The target is the cytotoxic translational repressor of a toxin-antitoxin stability system from Actinomycetota.

Target sequence (residues cited without a prefix): MTWELTFLPEARDDLRALDGSQRLRVMKALAKVQTNPLPASEGGYGKPLGNKRMSQLSGLMKVKLKKDGIRIVYKVERVEHAMRVVVIGLRCDDEVYREALKRRESHGL

Starting antibody Fv (chains H: and L:, each numbered sequentially): VH: QVQLVQSGAEVKKPGASVKVSCKASGYTFIDPVVHWVRQAPGQGLEWMGYISTYKGKTKYNEKFRGKATMTSDTSASTAYMELSSLRSDDTAVYYCARGLDIFGGMAYWGQGTTVTVSS VL: DIVMTQSPSTLSASVGDRVTITCKASQDIHSFLAWYQQKPGKAPKLLISDATTLQSGVPSRFSGSGSGTEFTLTISSLQPDDFATYFCQQYTKAPLTFGQGTKLEIK

Modelled complex:
Amino acid sequence: MTWELTFLPEARDDLRALDGSQRLRVMKALAKVQTNPLPASEGGYGKPLGNKRMSQLSGLMKVKLKKDGIRIVYKVERVEHAMRVVVIGLRCDDEVYREALKRRESHGL
Amino acid sequence: QVQLVQSGAEVKKPGASVKVSCKASGYTFIDPVVHWVRQAPGQGLEWMGYISTYKGKTKYNEKFRGKATMTSDTSASTAYMELSSLRSDDTAVYYCARGLDIFGGMAYWGQGTTVTVSS
Amino acid sequence: DIVMTQSPSTLSASVGDRVTITCKASQDIHSFLAWYQQKPGKAPKLLISDATTLQSGVPSRFSGSGSGTEFTLTISSLQPDDFATYFCQQYTKAPLTFGQGTKLEIK
């Protein structure tokens, strides 16, 4: 059962900033993850963020397109059976994670 | 039904400014982006840039950077484009357009605003 | 900037003809191409998105094909209402760019 794929408005802007080939690769990766966005420990494709030092990232997941240097951060919304994309970036992990926290806070996620 | 309504035609003198509005009525788009496209008399279509009505993020065609300034008023569901230091070659019809998914074309267009610059 | 080149610039045809308009991109735009119809004094109307996807409400005589750098708009049986100028437009990369247009004249 495929989960619903949704985007924060800022994440749609992130997609728009990519060129068409990068957008295609991002959407292909998201389509795969959408089939099971749960953490890998629960049999999904998701890699959880957050630890004792960075507990603010808890509940967020990442996808990395190594070839493109693209990082995707999303949240699993279990009740709604949805995955919500928070950030798509060509930035280093620290910058992407800081942006994800900013967007999380502004949207009450 | 028409869902993007632009402000009326303007006649201006060289050196003046003009502000064109584009109001979305009775419809909420998933994509918050409003594009601006110009068409000089007898000419083709030229993309000027877009503004995201969510937080006002802009992208300009470099040809129009410094000439055009795009703003929005989210509470009024209205995007604006101001043209400064008008010249006779700024005479054109200016369109706003929306309805883009990042994977689709401009599905909704305003009726166009004719700006005429003459001495 | 990605240059979009249409051919022909002007096309004369009769009602009932099969009409083909081509659009070439200066670099690979995958399928990120739209076709528009514009009548005098009117805003452009979206016909096709994603190179091939017919917009809701557009007659089925319109079709699009192609990918990469070469694209085609076809009208299978020209109607009087199809007299207009047609534009292709890429949206793979900013600045978004239009072809120069093809004026379709009814003979």

Nothing here was measured: all structures and outcomes are computed predictions.

The first round pairs H:Ile30Thr/H:Tyr54Glu, and predicted affinity is lower than for the starting design. H:Ile30 only grazes Arg12, whereas H:Tyr54 rests against Pro9 and Glu10 and hydrogen-bonds to Glu10 and His107. The variant cannot be placed reliably on the target, and neither mutation can be blamed alone.

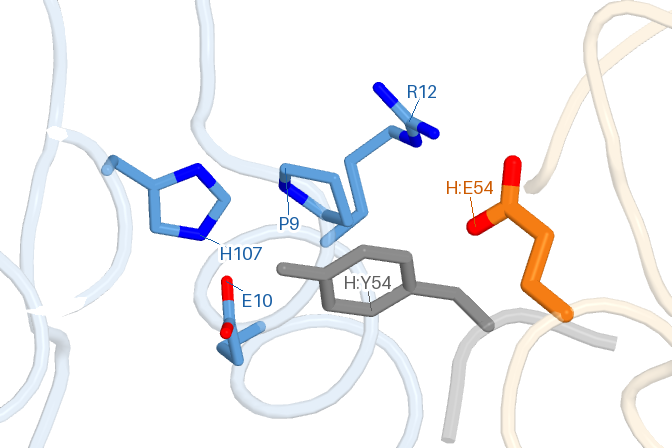
H:Tyr54Glu near Pro9, Glu10, Arg12 and His107, with the old side chain gray, the new one orange and target residues blue. These views use one predicted model apiece and draw its polar contacts as dashes; a bond that most other predictions lack is treated as absent in the text.

H:Ile102Asp, also made on the starting design, lowers predicted affinity. In CDR-H3, the isoleucine lies against Leu15 and Arg16 while its backbone hydrogen-bonds to Arg23. The variant's binding mode is uncertain, but burying a carboxylate beside a leucine probably costs more than the nearby arginines repay.

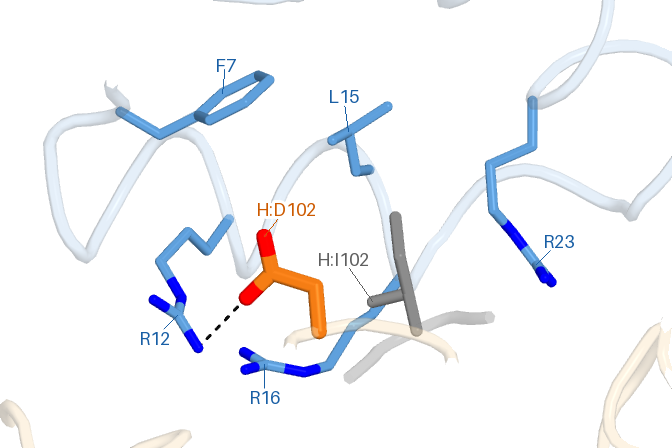
H:Ile102Asp among Phe7, Arg12, Leu15, Arg16 and Arg23.

With H:Tyr50Gln/L:His30Gln, predicted affinity is again lower. H:Tyr50 leans on Arg16, and L:His30 contacts Gly20, Ser21 and Leu24, hydrogen-bonding to the Ser21 backbone. Flexible amides may replace these flat rings poorly, though no dependable complex emerges to show it.

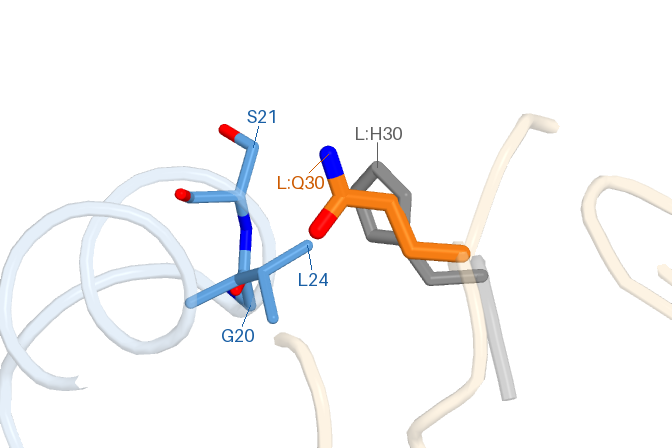
L:His30Gln beside Gly20, Ser21 and Leu24.

H:Tyr50Phe alone gives lower predicted affinity. It keeps the CDR-H2 ring that meets Arg16 and removes only the hydroxyl. That group seems to matter, but the original contacts do not say why, and the new ones are uncertain.

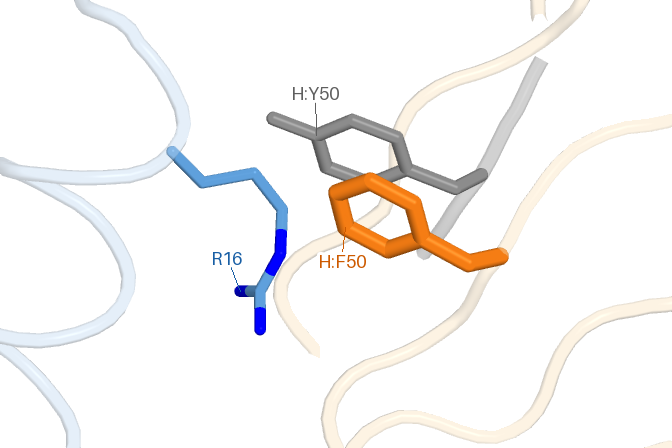
H:Tyr50Phe next to Arg16.

Predicted affinity is lower for H:Tyr54Gln/L:Phe32Val, so the starting design remains the best design so far. Two aromatic rings go, one from Pro9 and Glu10, the other from Gly20 and Leu24. Lost packing is a plausible cause, although the variant has no trustworthy placement.

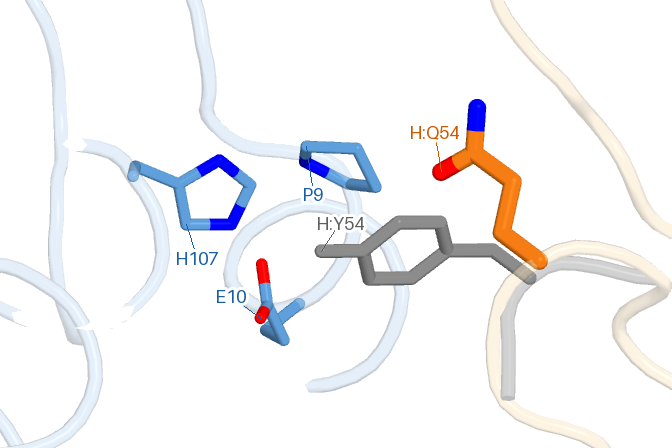
H:Tyr54Gln, overlaid on the earlier design's pose, with Pro9, Glu10 and His107.

The next round, H:Lys55Thr, yields higher predicted affinity and is carried forward. This CDR-H2 lysine forms a salt bridge with Glu10; threonine instead packs against Glu10 and hydrogen-bonds to Asp13. Nearby, H:Asp31 gains a salt bridge to Arg12, while H:Tyr54 loses its Glu10 packing and its hydrogen bond to His107. A short hydroxyl side chain may fit this helix better than a long, mobile charge.

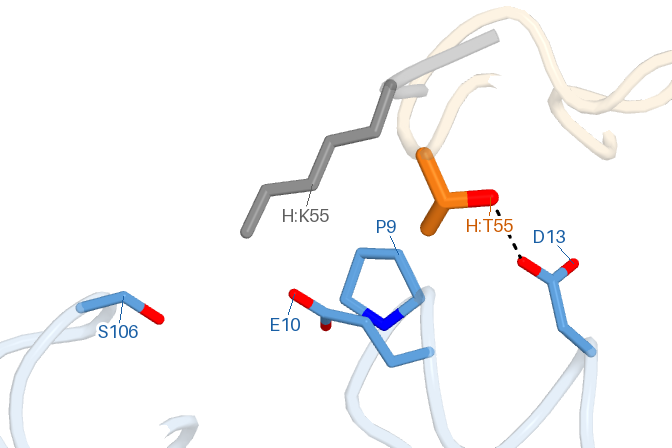
H:Lys55Thr with Pro9, Glu10 and Asp13.

On that background, H:Tyr54Glu makes predicted affinity much higher and is kept. Tyrosine here touches Pro9 and His107. Glutamate retains the Pro9 contact and forms a salt bridge with Arg12, which H:Asp31 gives up, suggesting that position 54 is the better place for Arg12's partner. The same mutation appeared in the first round, so either H:Ile30Thr or the lysine then at H:55 may have masked its value.

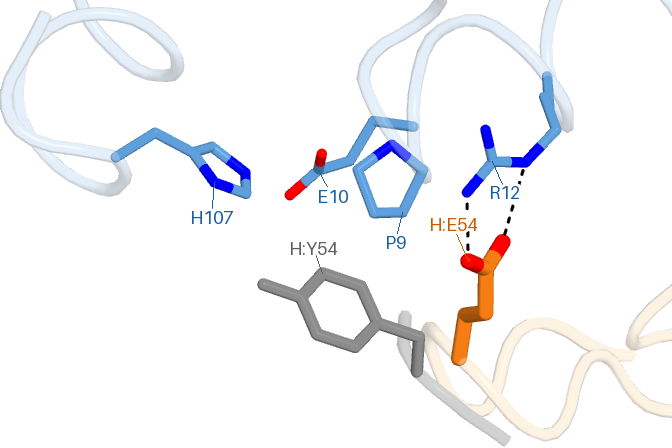
H:Tyr54Glu with Pro9, Glu10, Arg12 and His107.

For H:Pro32Gln/L:Phe32Ser, predicted affinity is lower than for the best design so far. Both proline and glutamine merely brush Arg16. The clearer change is in CDR-L1, where serine scarcely reaches Gly20 and loses Leu24, probably leaving a nonpolar patch uncovered.

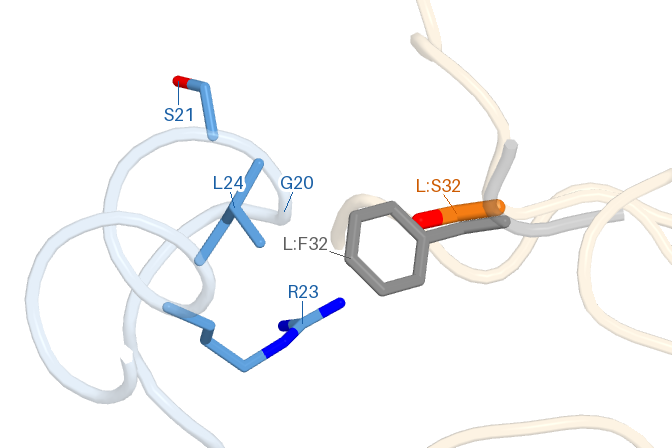
L:Phe32Ser near Gly20, Ser21, Arg23 and Leu24.

Much lower predicted affinity follows H:Phe103Met/L:Phe32Arg. H:Phe103 spans Leu15, Arg23 and Met27, of which methionine keeps only Arg23. L:Arg32 makes no lasting contact, and its charge may be unwelcome near Arg23 and Leu24. A new contact between H:Ile102 and Arg12 apparently cannot offset the lost hydrophobic packing.

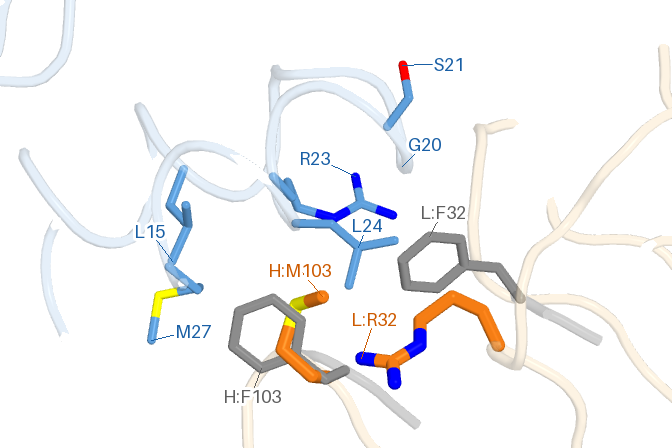
H:Phe103Met/L:Phe32Arg with Leu15, Gly20, Arg23, Leu24 and Met27.

H:Pro32Trp/L:Thr92Ile also leaves predicted affinity much lower. H:Pro32 hardly meets the target, while L:Thr92 in CDR-L3 hydrogen-bonds to Gly20 and Arg23 through its backbone and to the Gly20 backbone through its hydroxyl. Isoleucine lacks that hydroxyl, and a bulky tryptophan could distort CDR-H1. Without a reliable complex, both explanations are conjecture.

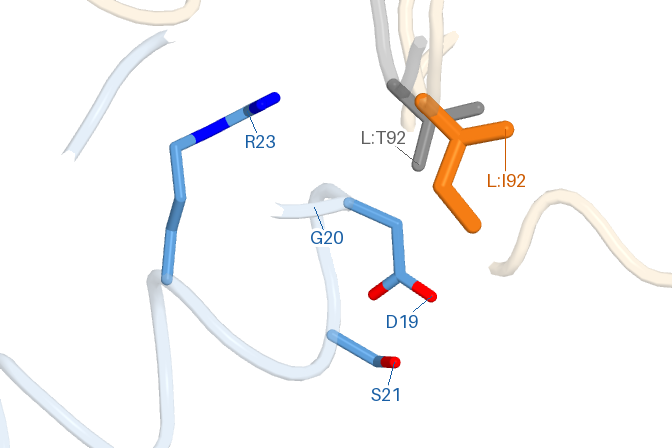
L:Thr92Ile beside Asp19, Gly20, Ser21 and Arg23.

With H:Gly99Gln/L:His30Leu, predicted affinity is higher, and both mutations join the best design so far. Neither residue at H:99 steadily touches the target. L:Leu30 keeps histidine's contact with Ser21 but not Leu24, and H:Phe103 loses its contact with Arg23. These changes do not explain the gain.

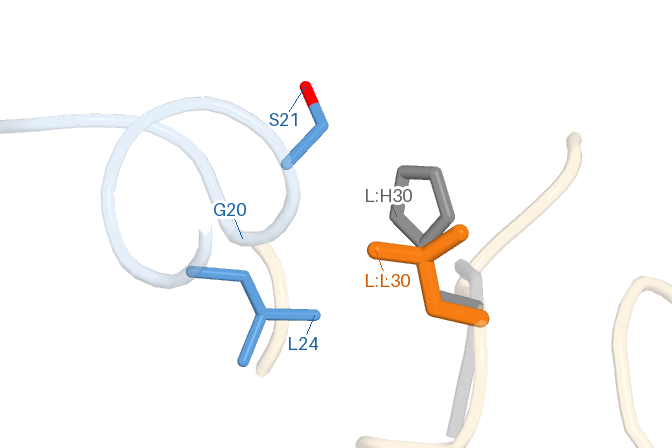
L:His30Leu near Gly20, Ser21 and Leu24.

H:Phe103Met/L:Thr92Val lowers predicted affinity. Methionine settles on Leu24, whereas phenylalanine lay on Met27. Valine, shaped like threonine but without its hydroxyl, retains only the backbone-to-backbone bond with Gly20. Arg23 loses its hydrogen bonds to the backbones of both L:92 and L:Tyr91, which may outweigh a new bond from H:Gln99 to Arg16.

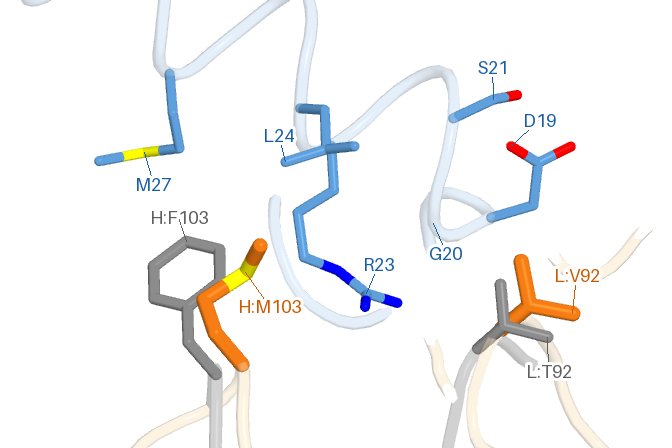
H:Phe103Met/L:Thr92Val with Gly20, Arg23, Leu24 and Met27.

Predicted affinity is essentially unchanged by L:Thr92His, and threonine stays. Histidine preserves the hydrogen bonds to Gly20 and Arg23 and adds packing against Asp19 and Gly20. The position thus appears to accept a larger polar residue, though extra contact alone brings no clear benefit.

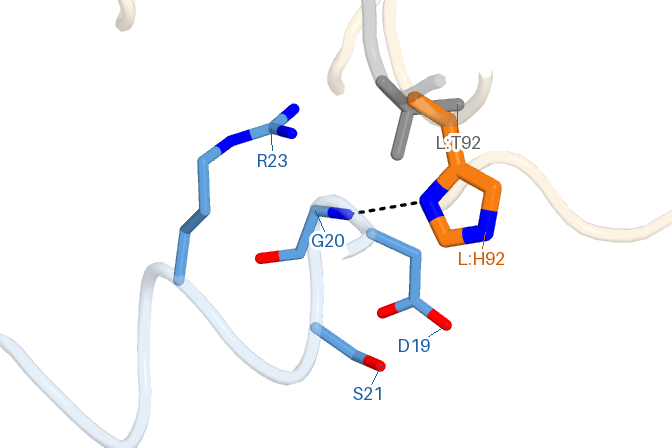
L:Thr92His next to Asp19, Gly20, Ser21 and Arg23.

The round with H:Glu54Trp/L:Phe32His gives lower predicted affinity. Tryptophan lies against Pro9 and Arg12 but cannot supply the salt bridge, and histidine touches Gly20 without reaching Leu24. H:Asp31 pairs with Arg12 again, H:Pro32 contacts it, and H:Gln99 hydrogen-bonds to Arg16, yet these additions seem insufficient.

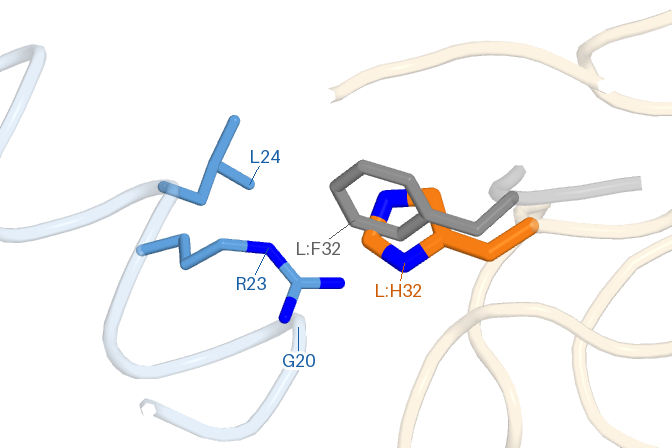
L:Phe32His with Gly20, Arg23 and Leu24.

L:Phe32Trp/L:Thr92Tyr brings higher predicted affinity, and both mutations are kept. Tryptophan still covers Gly20 and Leu24, extends to Arg23, and donates a hydrogen bond to the Gly20 backbone. Tyrosine gives up threonine's side-chain bond to Gly20 but keeps the backbone bonds, lies along Asp19, Gly20 and Ser21, and hydrogen-bonds to Asp19 and Ser21. Because Gly20 has no side chain, it may let broad rings with polar groups approach closely. Their separate contributions are unknown.

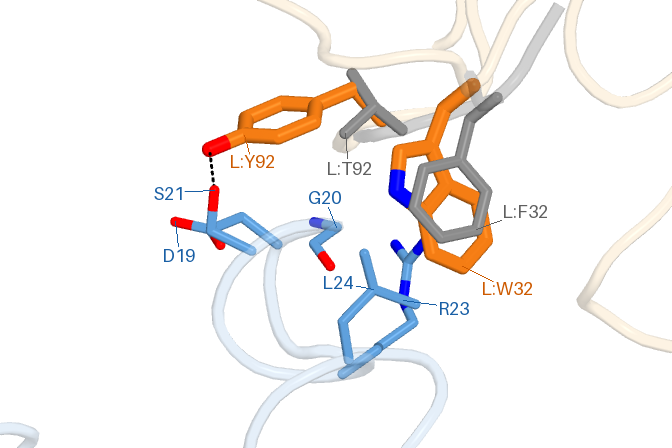
L:Phe32Trp/L:Thr92Tyr around Asp19, Gly20, Ser21, Arg23 and Leu24.

H:Thr55Ser leaves predicted affinity about level and is not adopted. Serine retains the hydrogen bond to Asp13 while shedding threonine's packing against Pro9, Glu10 and Asp13. The hydroxyl therefore seems to matter more than the methyl group.

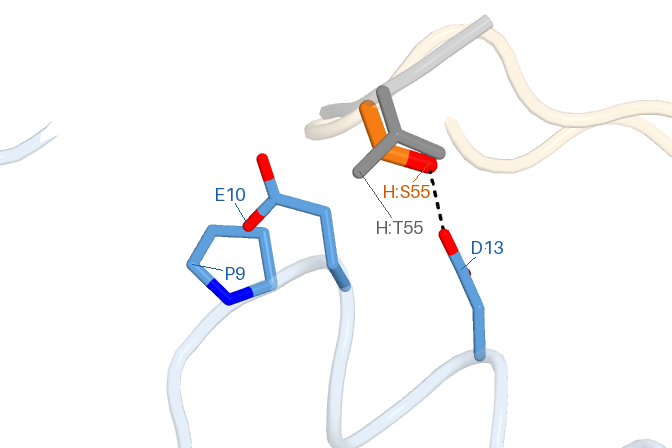
H:Thr55Ser beside Pro9, Glu10 and Asp13.

The best design overall carries H:Tyr54Glu/H:Lys55Thr/H:Gly99Gln/L:His30Leu/L:Phe32Trp/L:Thr92Tyr. Its interface is modelled with confidence, and its predicted affinity is much higher than that of the starting design.

Its sequence: VH: QVQLVQSGAEVKKPGASVKVSCKASGYTFIDPVVHWVRQAPGQGLEWMGYISTETGKTKYNEKFRGKATMTSDTSASTAYMELSSLRSDDTAVYYCARQLDIFGGMAYWGQGTTVTVSS VL: DIVMTQSPSTLSASVGDRVTITCKASQDILSWLAWYQQKPGKAPKLLISDATTLQSGVPSRFSGSGSGTEFTLTISSLQPDDFATYFCQQYYKAPLTFGQGTKLEIK

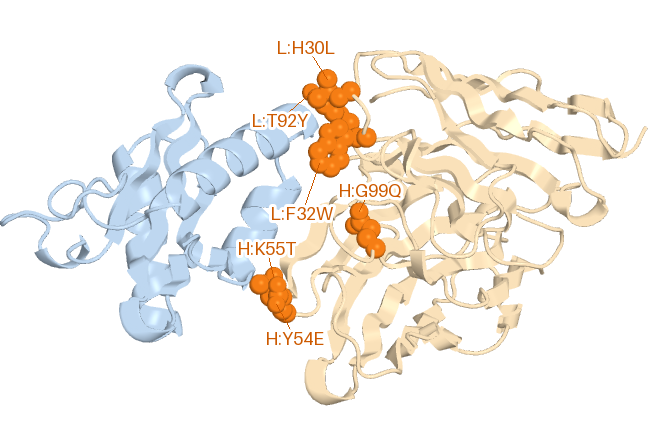
The whole final complex, with the target pale blue, the binder pale orange and side chains that differ from the start as orange spheres.

Along the target's helix from Pro9 to Arg16, the predictions favor matched polar partners: glutamate at H:54 for Arg12, and a small hydroxyl side chain at H:55 for Asp13. They also favor keeping tyrosine at H:50, which surrounds Arg16 together with H:Asp31 and H:Val33. In CDR-H3, the preferred residues are hydrophobic, with H:Ile102 on Leu15 and H:Phe103 on Met27.

From Asp19 to Leu24, the predictions favor a large aromatic residue at L:32 and a hydrogen-bonding side chain at L:92 that preserves the backbone bonds to Gly20 and Arg23. Tryptophan with tyrosine is the best combination tried. H:Gln99 and L:Leu30 are favored as a pair, for no evident reason.

Single mutations argue against aspartate at H:102 and against removing the H:50 hydroxyl. Small or charged residues at L:32, aliphatic ones at L:92 and methionine at H:103 also accompany lower predicted affinity, although that evidence comes only from paired mutations.